Client: My target is a bacterial pyridoxamine 5'-phosphate oxidase, with this sequence: MGMMETLEERWNRHEGPAVFSTVDPDGTPNAIYVGELRLDAGRGFVIADHYFDKTRRNIDGGSRGSLLFIDGDGKAFQAKGSLSYHTEGPVFHEMKGWQNPKHPGNAAVVLEVEELYSGAEKLAGVS

My starting design is a 91-residue minibinder: GIRDMVRVLIEIAEEAGETELVATLEELLEEAKTTPPSEIIQSVLEAIEDVVDSAEPETILDLLDTVVNLGGENMTAQHGALHAKVRARAR

In silico complex, binder last:
């Protein structure tokens, strides 16, 4: 079973907000709750940036990312990978289409998933 | 920012007819000018908790989702715990 198929199965059962983590160039982490995001099999996670601040600066600085989510059984998973920031183009416009229209939707952040973990166990990925 | 989050929460509460919650949120909107965002989130979650047993479950869930979606960068672990507690009572 491929990594994206495994990730999709786990993500479809997630409950509650997820935690999105980034780092600055000095290695200082920042972690925030996110709740408006979508798993896109061709891209990875697409996360709506409504009011990112330090997180946006970390992404601009070249940060990789980690998204921690919890399934209905209380098990935690982490998806890790590269980040890109989009204020225009196809992924941005698709995000504007599925986001809550009351929310600003300033950008779409793509987490291209390279590794998947459950606790200490790597479930998938080559890195 | 946090004040925009509170404005969206007011819209949700107004559309749902939650007049007491609207009044509380309007006070919090003014307080947000000088009060740290994390304290505003705490007060918002407590205000939602105060109506959790009387308001429509869908309204409570929409309010809670808005806090995460617009305020998540300012949420602490304590806020996450309170959010989960209130969410469980709505169901």

Which site are we discussing?

Consultant: It spans the target's strand residues Asn30 to Val34 and Glu36, helical Lys54, and loop residues Gly16, Pro17, Gly35, His50, Tyr51, Asn100, Lys102 and His103. Every structure and outcome here comes from computation, not from an assay. The starting design, our initial baseline, has no reliable placement on the target.

Client: Is binding diminished in the I12Q variant?

Consultant: No, predicted binding is about the same. Glutamine makes this position in the binder's first helix polar, but finds no consistent partner on the target. The baseline keeps Ile12.

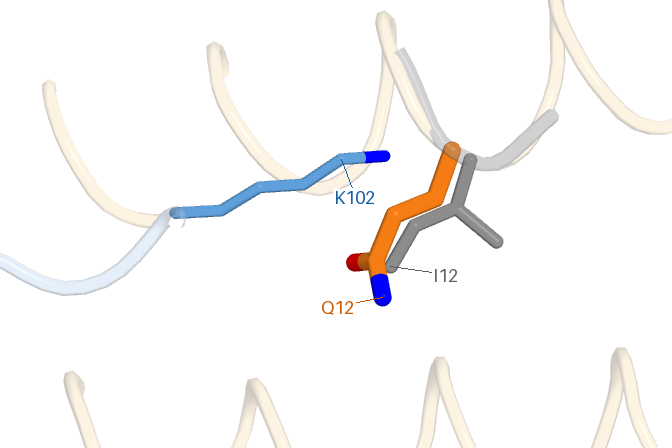
I12Q near target Lys102, with the old side chain in gray, the new one in orange and target residues in blue. Throughout, dashed lines are the polar contacts of just the one model drawn; the discussion ignores those that don't recur across predictions.

Client: Is M75K tolerated without loss of affinity?

Consultant: No, predicted affinity falls, so Met75 stays. Lysine puts a positive charge on a hydrophobic loop position in the binder. Neither version docks convincingly, so no particular contact explains the loss.

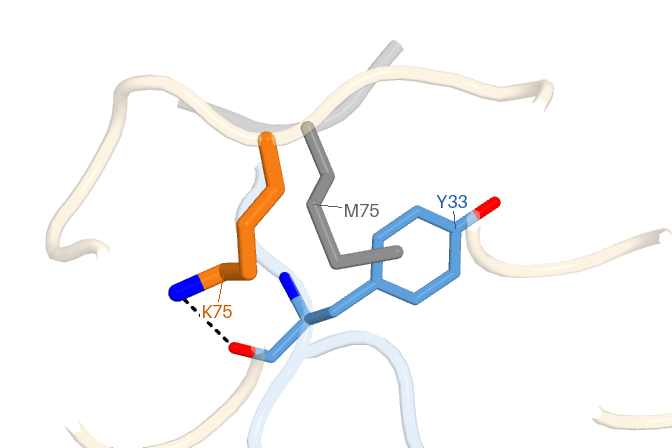
M75K beside target Tyr33.

Client: Does E73R, in the same loop, undermine the baseline?

Consultant: Yes, it weakens predicted binding and is set aside. The charge reverses from negative to positive, but with the binder's position uncertain in both cases, I cannot say what either side chain meets.

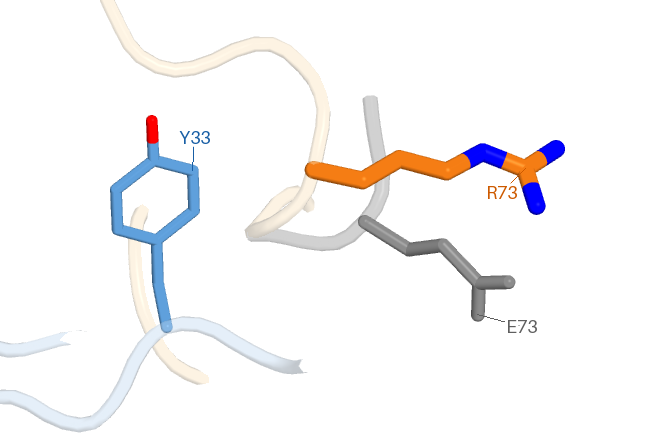
E73R near target Tyr33, with the old binder laid onto the new pose.

Client: Is the E73L variant expected to keep, gain or lose binding?

Consultant: It is likely to lose binding, again without a dependable pose. Since leucine and arginine both fall short, glutamate's acidic group may be useful here. Glu73 remains.

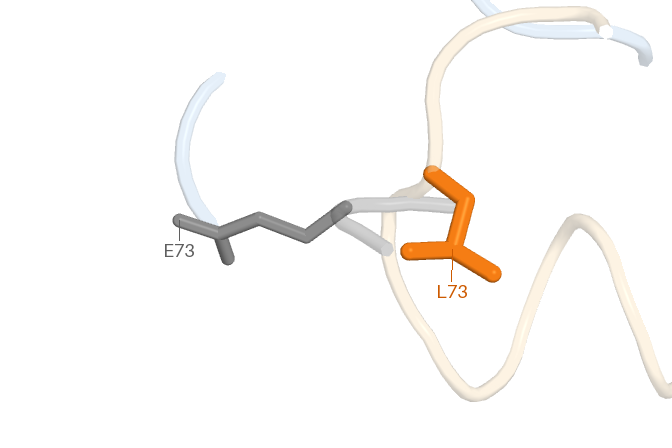
E73L, with the old binder laid onto the new pose and no target residue close enough to draw.

Client: If I introduce T66S, what happens to binding?

Consultant: Predicted binding stays put. Serine keeps the hydroxyl and drops a methyl group in the binder's fourth helix. The docking remains unresolved, so this says little about the position, and we keep Thr66.

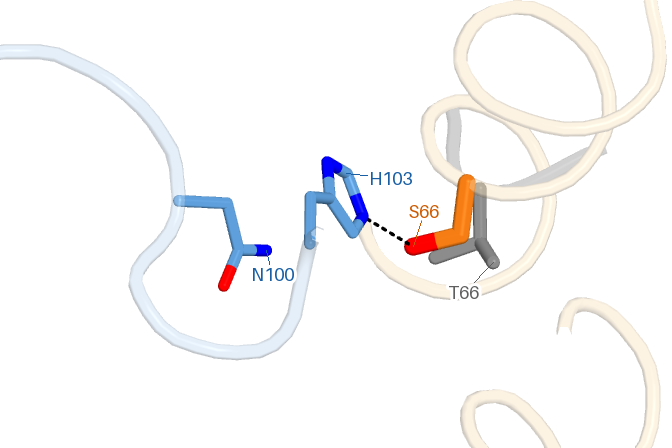
T66S with target Asn100 and His103.

Client: Does the L70F variant show diminished binding?

Consultant: No, predicted binding is enhanced. The previously unplaced binder now settles with Phe70, in its fourth helix, against target Tyr51 and His103. A broad, flat ring plausibly suits those aromatic neighbors better than branched leucine does. L70F enters the baseline.

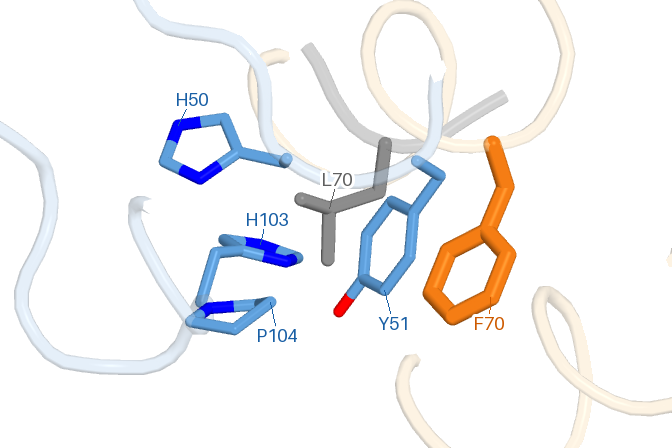
L70F among target His50, Tyr51, His103 and Pro104.

Client: Can that baseline tolerate M75P without losing affinity?

Consultant: No, modelled affinity drops sharply. The binder's Met75 rests against target Tyr33, whereas the proline variant has no trustworthy pose. Proline shortens the side chain and constrains the loop. Together with the lysine result, this suggests that a long, uncharged side chain suits the position, and Met75 stays.

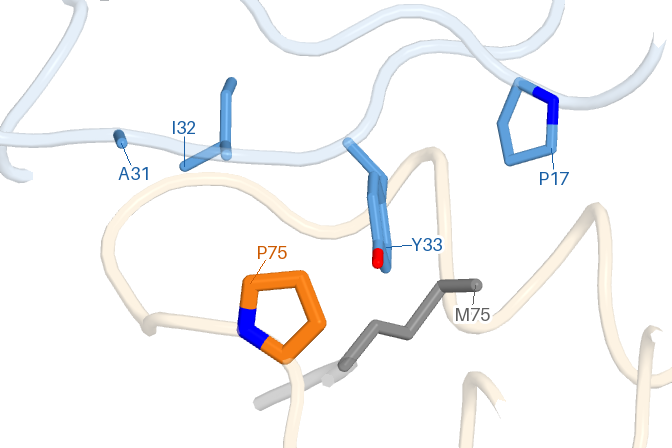
M75P with target Pro17, Ala31, Ile32 and Tyr33.

Client: Does D65R undermine what the baseline does well?

Consultant: Yes, severely, in the prediction. Asp65, in the binder's fourth helix, lies against target Glu36 despite their like charges and hydrogen-bonds to target Asn100. Arginine might seem a natural partner for Glu36, yet the binder loses its defined placement. The Asn100 bond or aspartate's compact size may matter more than the repulsion, so Asp65 is retained.

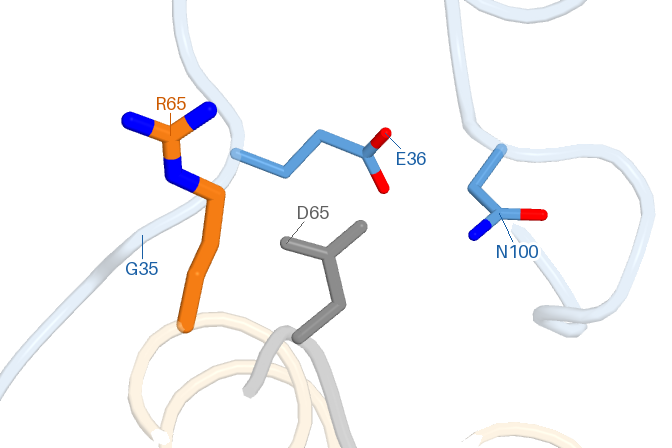
D65R with target Gly35, Glu36 and Asn100.

Client: Should I expect G80A to keep, gain or lose binding?

Consultant: Expect a large gain. Gly80, in the binder's fifth helix, only grazes target Pro17 and Tyr33, while alanine nestles against both. Its methyl probably fills a small gap, and alanine also favors a helix more than glycine does. Elsewhere, binder Glu73 gains a hydrogen bond to target Asn30, and the backbone of binder Thr76 loses one to Tyr33. G80A joins L70F in the baseline.

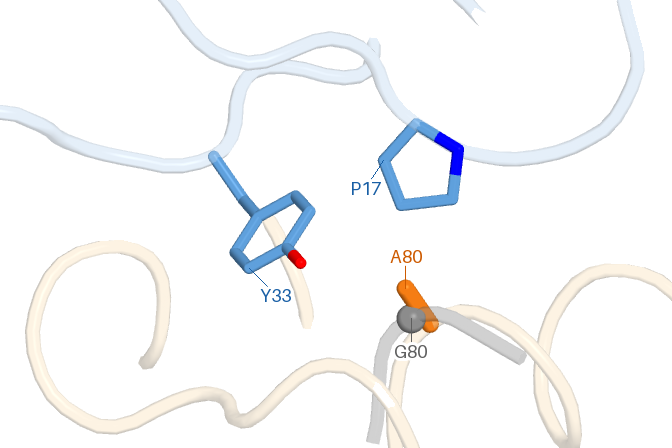
G80A with target Pro17 and Tyr33.

Client: Suppose I introduce E73R on this baseline. What happens to binding?

Consultant: Predicted binding decreases greatly. Here the binder's Glu73 hydrogen-bonds to target Asn30, leans on Ile32 and forms a salt bridge with Lys54. Arginine would bring a positive charge toward that lysine, which may be why the variant no longer docks reliably. Glu73 stays.

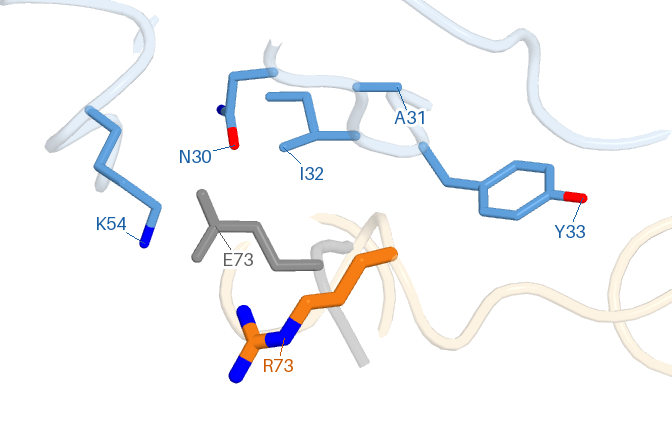
E73R with target Asn30, Ala31, Ile32, Tyr33 and Lys54, the variant laid onto the earlier design's pose.

Client: Is binding diminished with H83F?

Consultant: Yes, predicted binding is greatly diminished. His83, in the binder's fifth helix, sits against target Pro17, and phenylalanine touches both Pro17 and Gly16. Binder Val68 trades Pro17 for Gly35, Glu73 presses against Lys54 but loses its Asn30 hydrogen bond, and Asp62 parts from Lys102. The larger, nonpolar ring seems to shift the whole interface, so we keep His83.

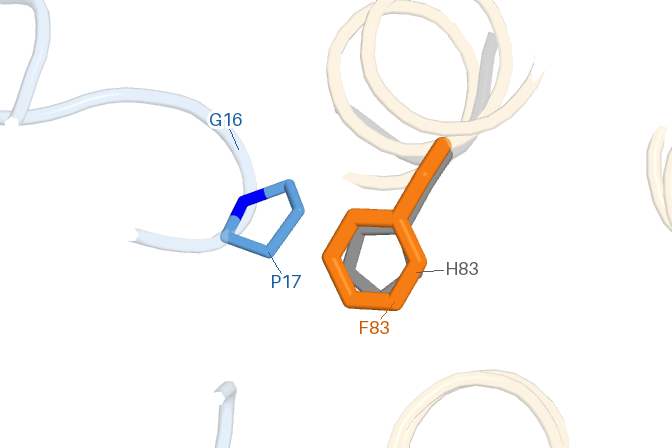
H83F with target Gly16 and Pro17.

Client: Is A77P tolerated without a loss of affinity?

Consultant: Yes, and predicted affinity even improves. Alanine and proline alike only brush target Tyr33, so direct contact does not explain it. Proline may stiffen the beginning of the binder's fifth helix and steady the preceding loop, where Glu73 now also fits snugly against target Asn30. A77P is added to the baseline.

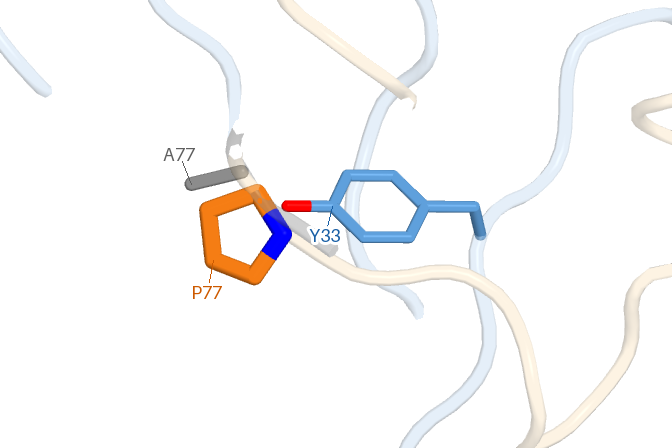
A77P beside target Tyr33.

Client: Does I12E undermine the updated baseline?

Consultant: No, it keeps pace in the prediction. Both isoleucine and glutamate lie against target Lys102, and the added negative charge yields no salt bridge. As with glutamine earlier, this binder position appears permissive. With no clear gain, Ile12 stays.

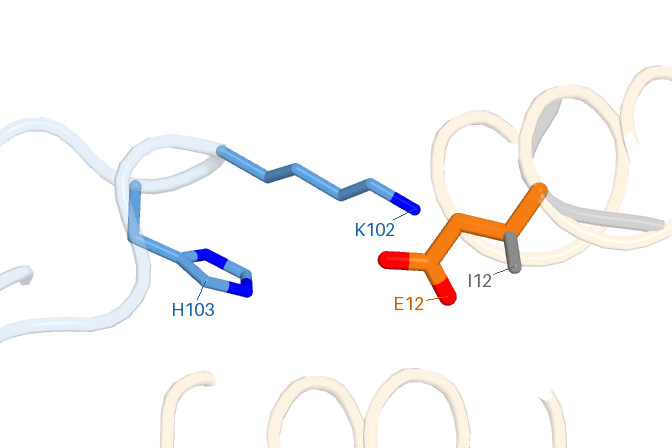
I12E with target Lys102 and His103.

Client: Is the E73M variant likely to keep, gain or lose binding?

Consultant: It is likely to lose a great deal, and its placement becomes uncertain. Methionine could offer hydrophobic contact to target Ile32, but cannot reproduce the binder glutamate's salt bridge with Lys54 and is a poor hydrogen-bond partner for Asn30. Arginine and leucine also lack the carboxylate, which points to that group as the important feature. Glu73 is kept.

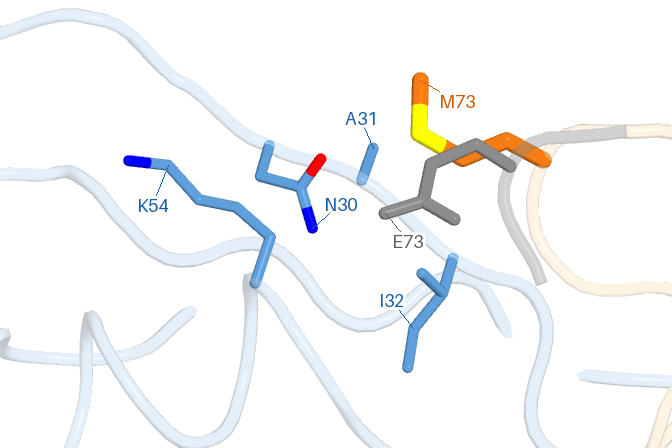
E73M with target Asn30, Ala31, Ile32 and Lys54.

Client: I'm planning to introduce D62N. What happens to binding?

Consultant: Computed binding decreases. Asp62, in the binder's fourth helix, hydrogen-bonds to target Asn100 and lies alongside Lys102. Asparagine preserves the hydrogen bond but loses the lysine contact. Their shapes are similar, so the negative charge may help hold Lys102 close. Asp62 remains.

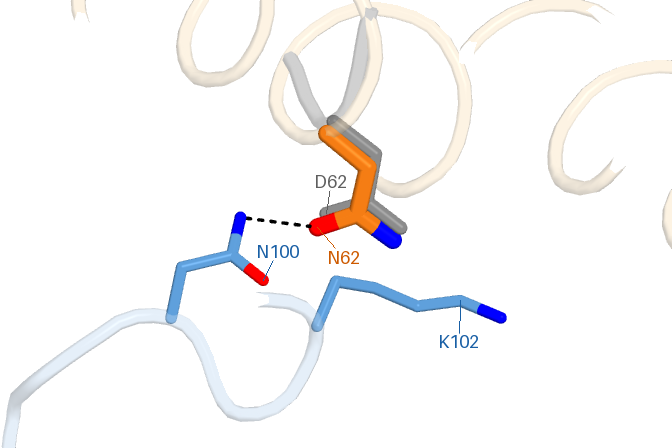
D62N with target Asn100 and Lys102.

Client: Is binding diminished in the A84L variant?

Consultant: Yes, markedly so in the prediction. Ala84, in the binder's fifth helix, just skims target Gly16, while leucine reaches target Glu15. Meanwhile binder Asp62 loses Lys102, and Asp65 loses both its Glu36 contact and its Asn100 hydrogen bond. The extra bulk probably nudges the binder away from those partners, so Ala84 stays.

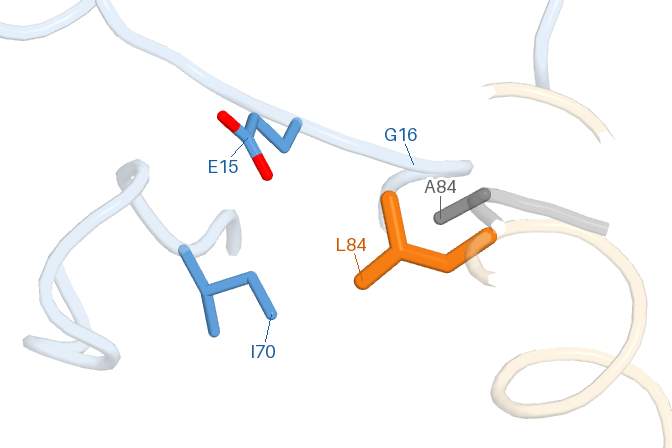
A84L with target Glu15, Gly16 and Ile70.

Client: Is N69D tolerated without loss of affinity?

Consultant: No, predicted affinity falls steeply and the pose is no longer credible. Asn69, in the binder's fourth helix, hydrogen-bonds to target Glu36 and fits among His50, Tyr51 and His103. Aspartate replaces a hydrogen-bond donor with a negative charge, which likely repels Glu36. We keep Asn69.

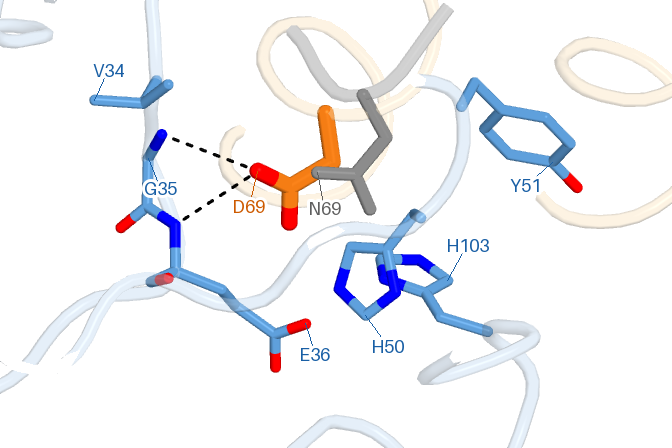
N69D with target Val34, Gly35, Glu36, His50, Tyr51 and His103.

Client: Which design comes out best overall?

Consultant: The one carrying L70F, A77P and G80A. It is predicted to bind far better than the starting design, with a confidently modelled interface. Its sequence is: GIRDMVRVLIEIAEEAGETELVATLEELLEEAKTTPPSEIIQSVLEAIEDVVDSAEPETILDLLDTVVNFGGENMTPQHAALHAKVRARAR

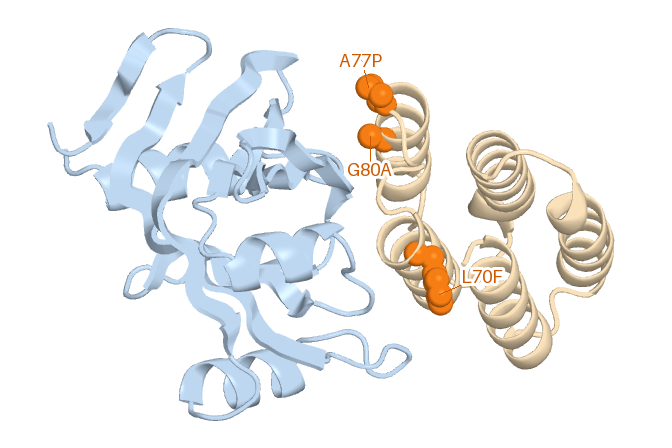
The whole final complex, with the target in pale blue, the binder in pale orange and the side chains that differ from the start as orange spheres.

Client: What does this target want from a binder?

Consultant: The predictions favor an interface carried by the binder's fourth and fifth helices and the loop between them. They favor an aromatic ring at position 70 against target Tyr51 and His103, a long hydrophobic side chain such as Met75 against Tyr33, and alanine's small methyl at 80 against Pro17 and Tyr33. Histidine suits position 83 beside Pro17, and proline helps at 77, perhaps by shaping the backbone.

The preferred polar contacts are specific. Binder Glu73 pairs with target Lys54 and Asn30, Asp62 and Asp65 both hydrogen-bond to Asn100, and neutral Asn69 bonds to Glu36. In the final model, binder Val68 also contacts target Pro17, Tyr33 and Val34, Thr66 hydrogen-bonds to His103, and binder Glu15 forms a salt bridge with Lys102, though these variants do not establish how much those contacts contribute. Position 12 appears forgiving.

The predictions argue against removing the acidic group at 62 or 73, adding one at 69, or placing arginine at 65 merely because target Glu36 is near. They also disfavor lysine or proline at 75, and bulkier hydrophobic side chains at 83 and 84, where new local contacts come at the expense of contacts elsewhere in the interface.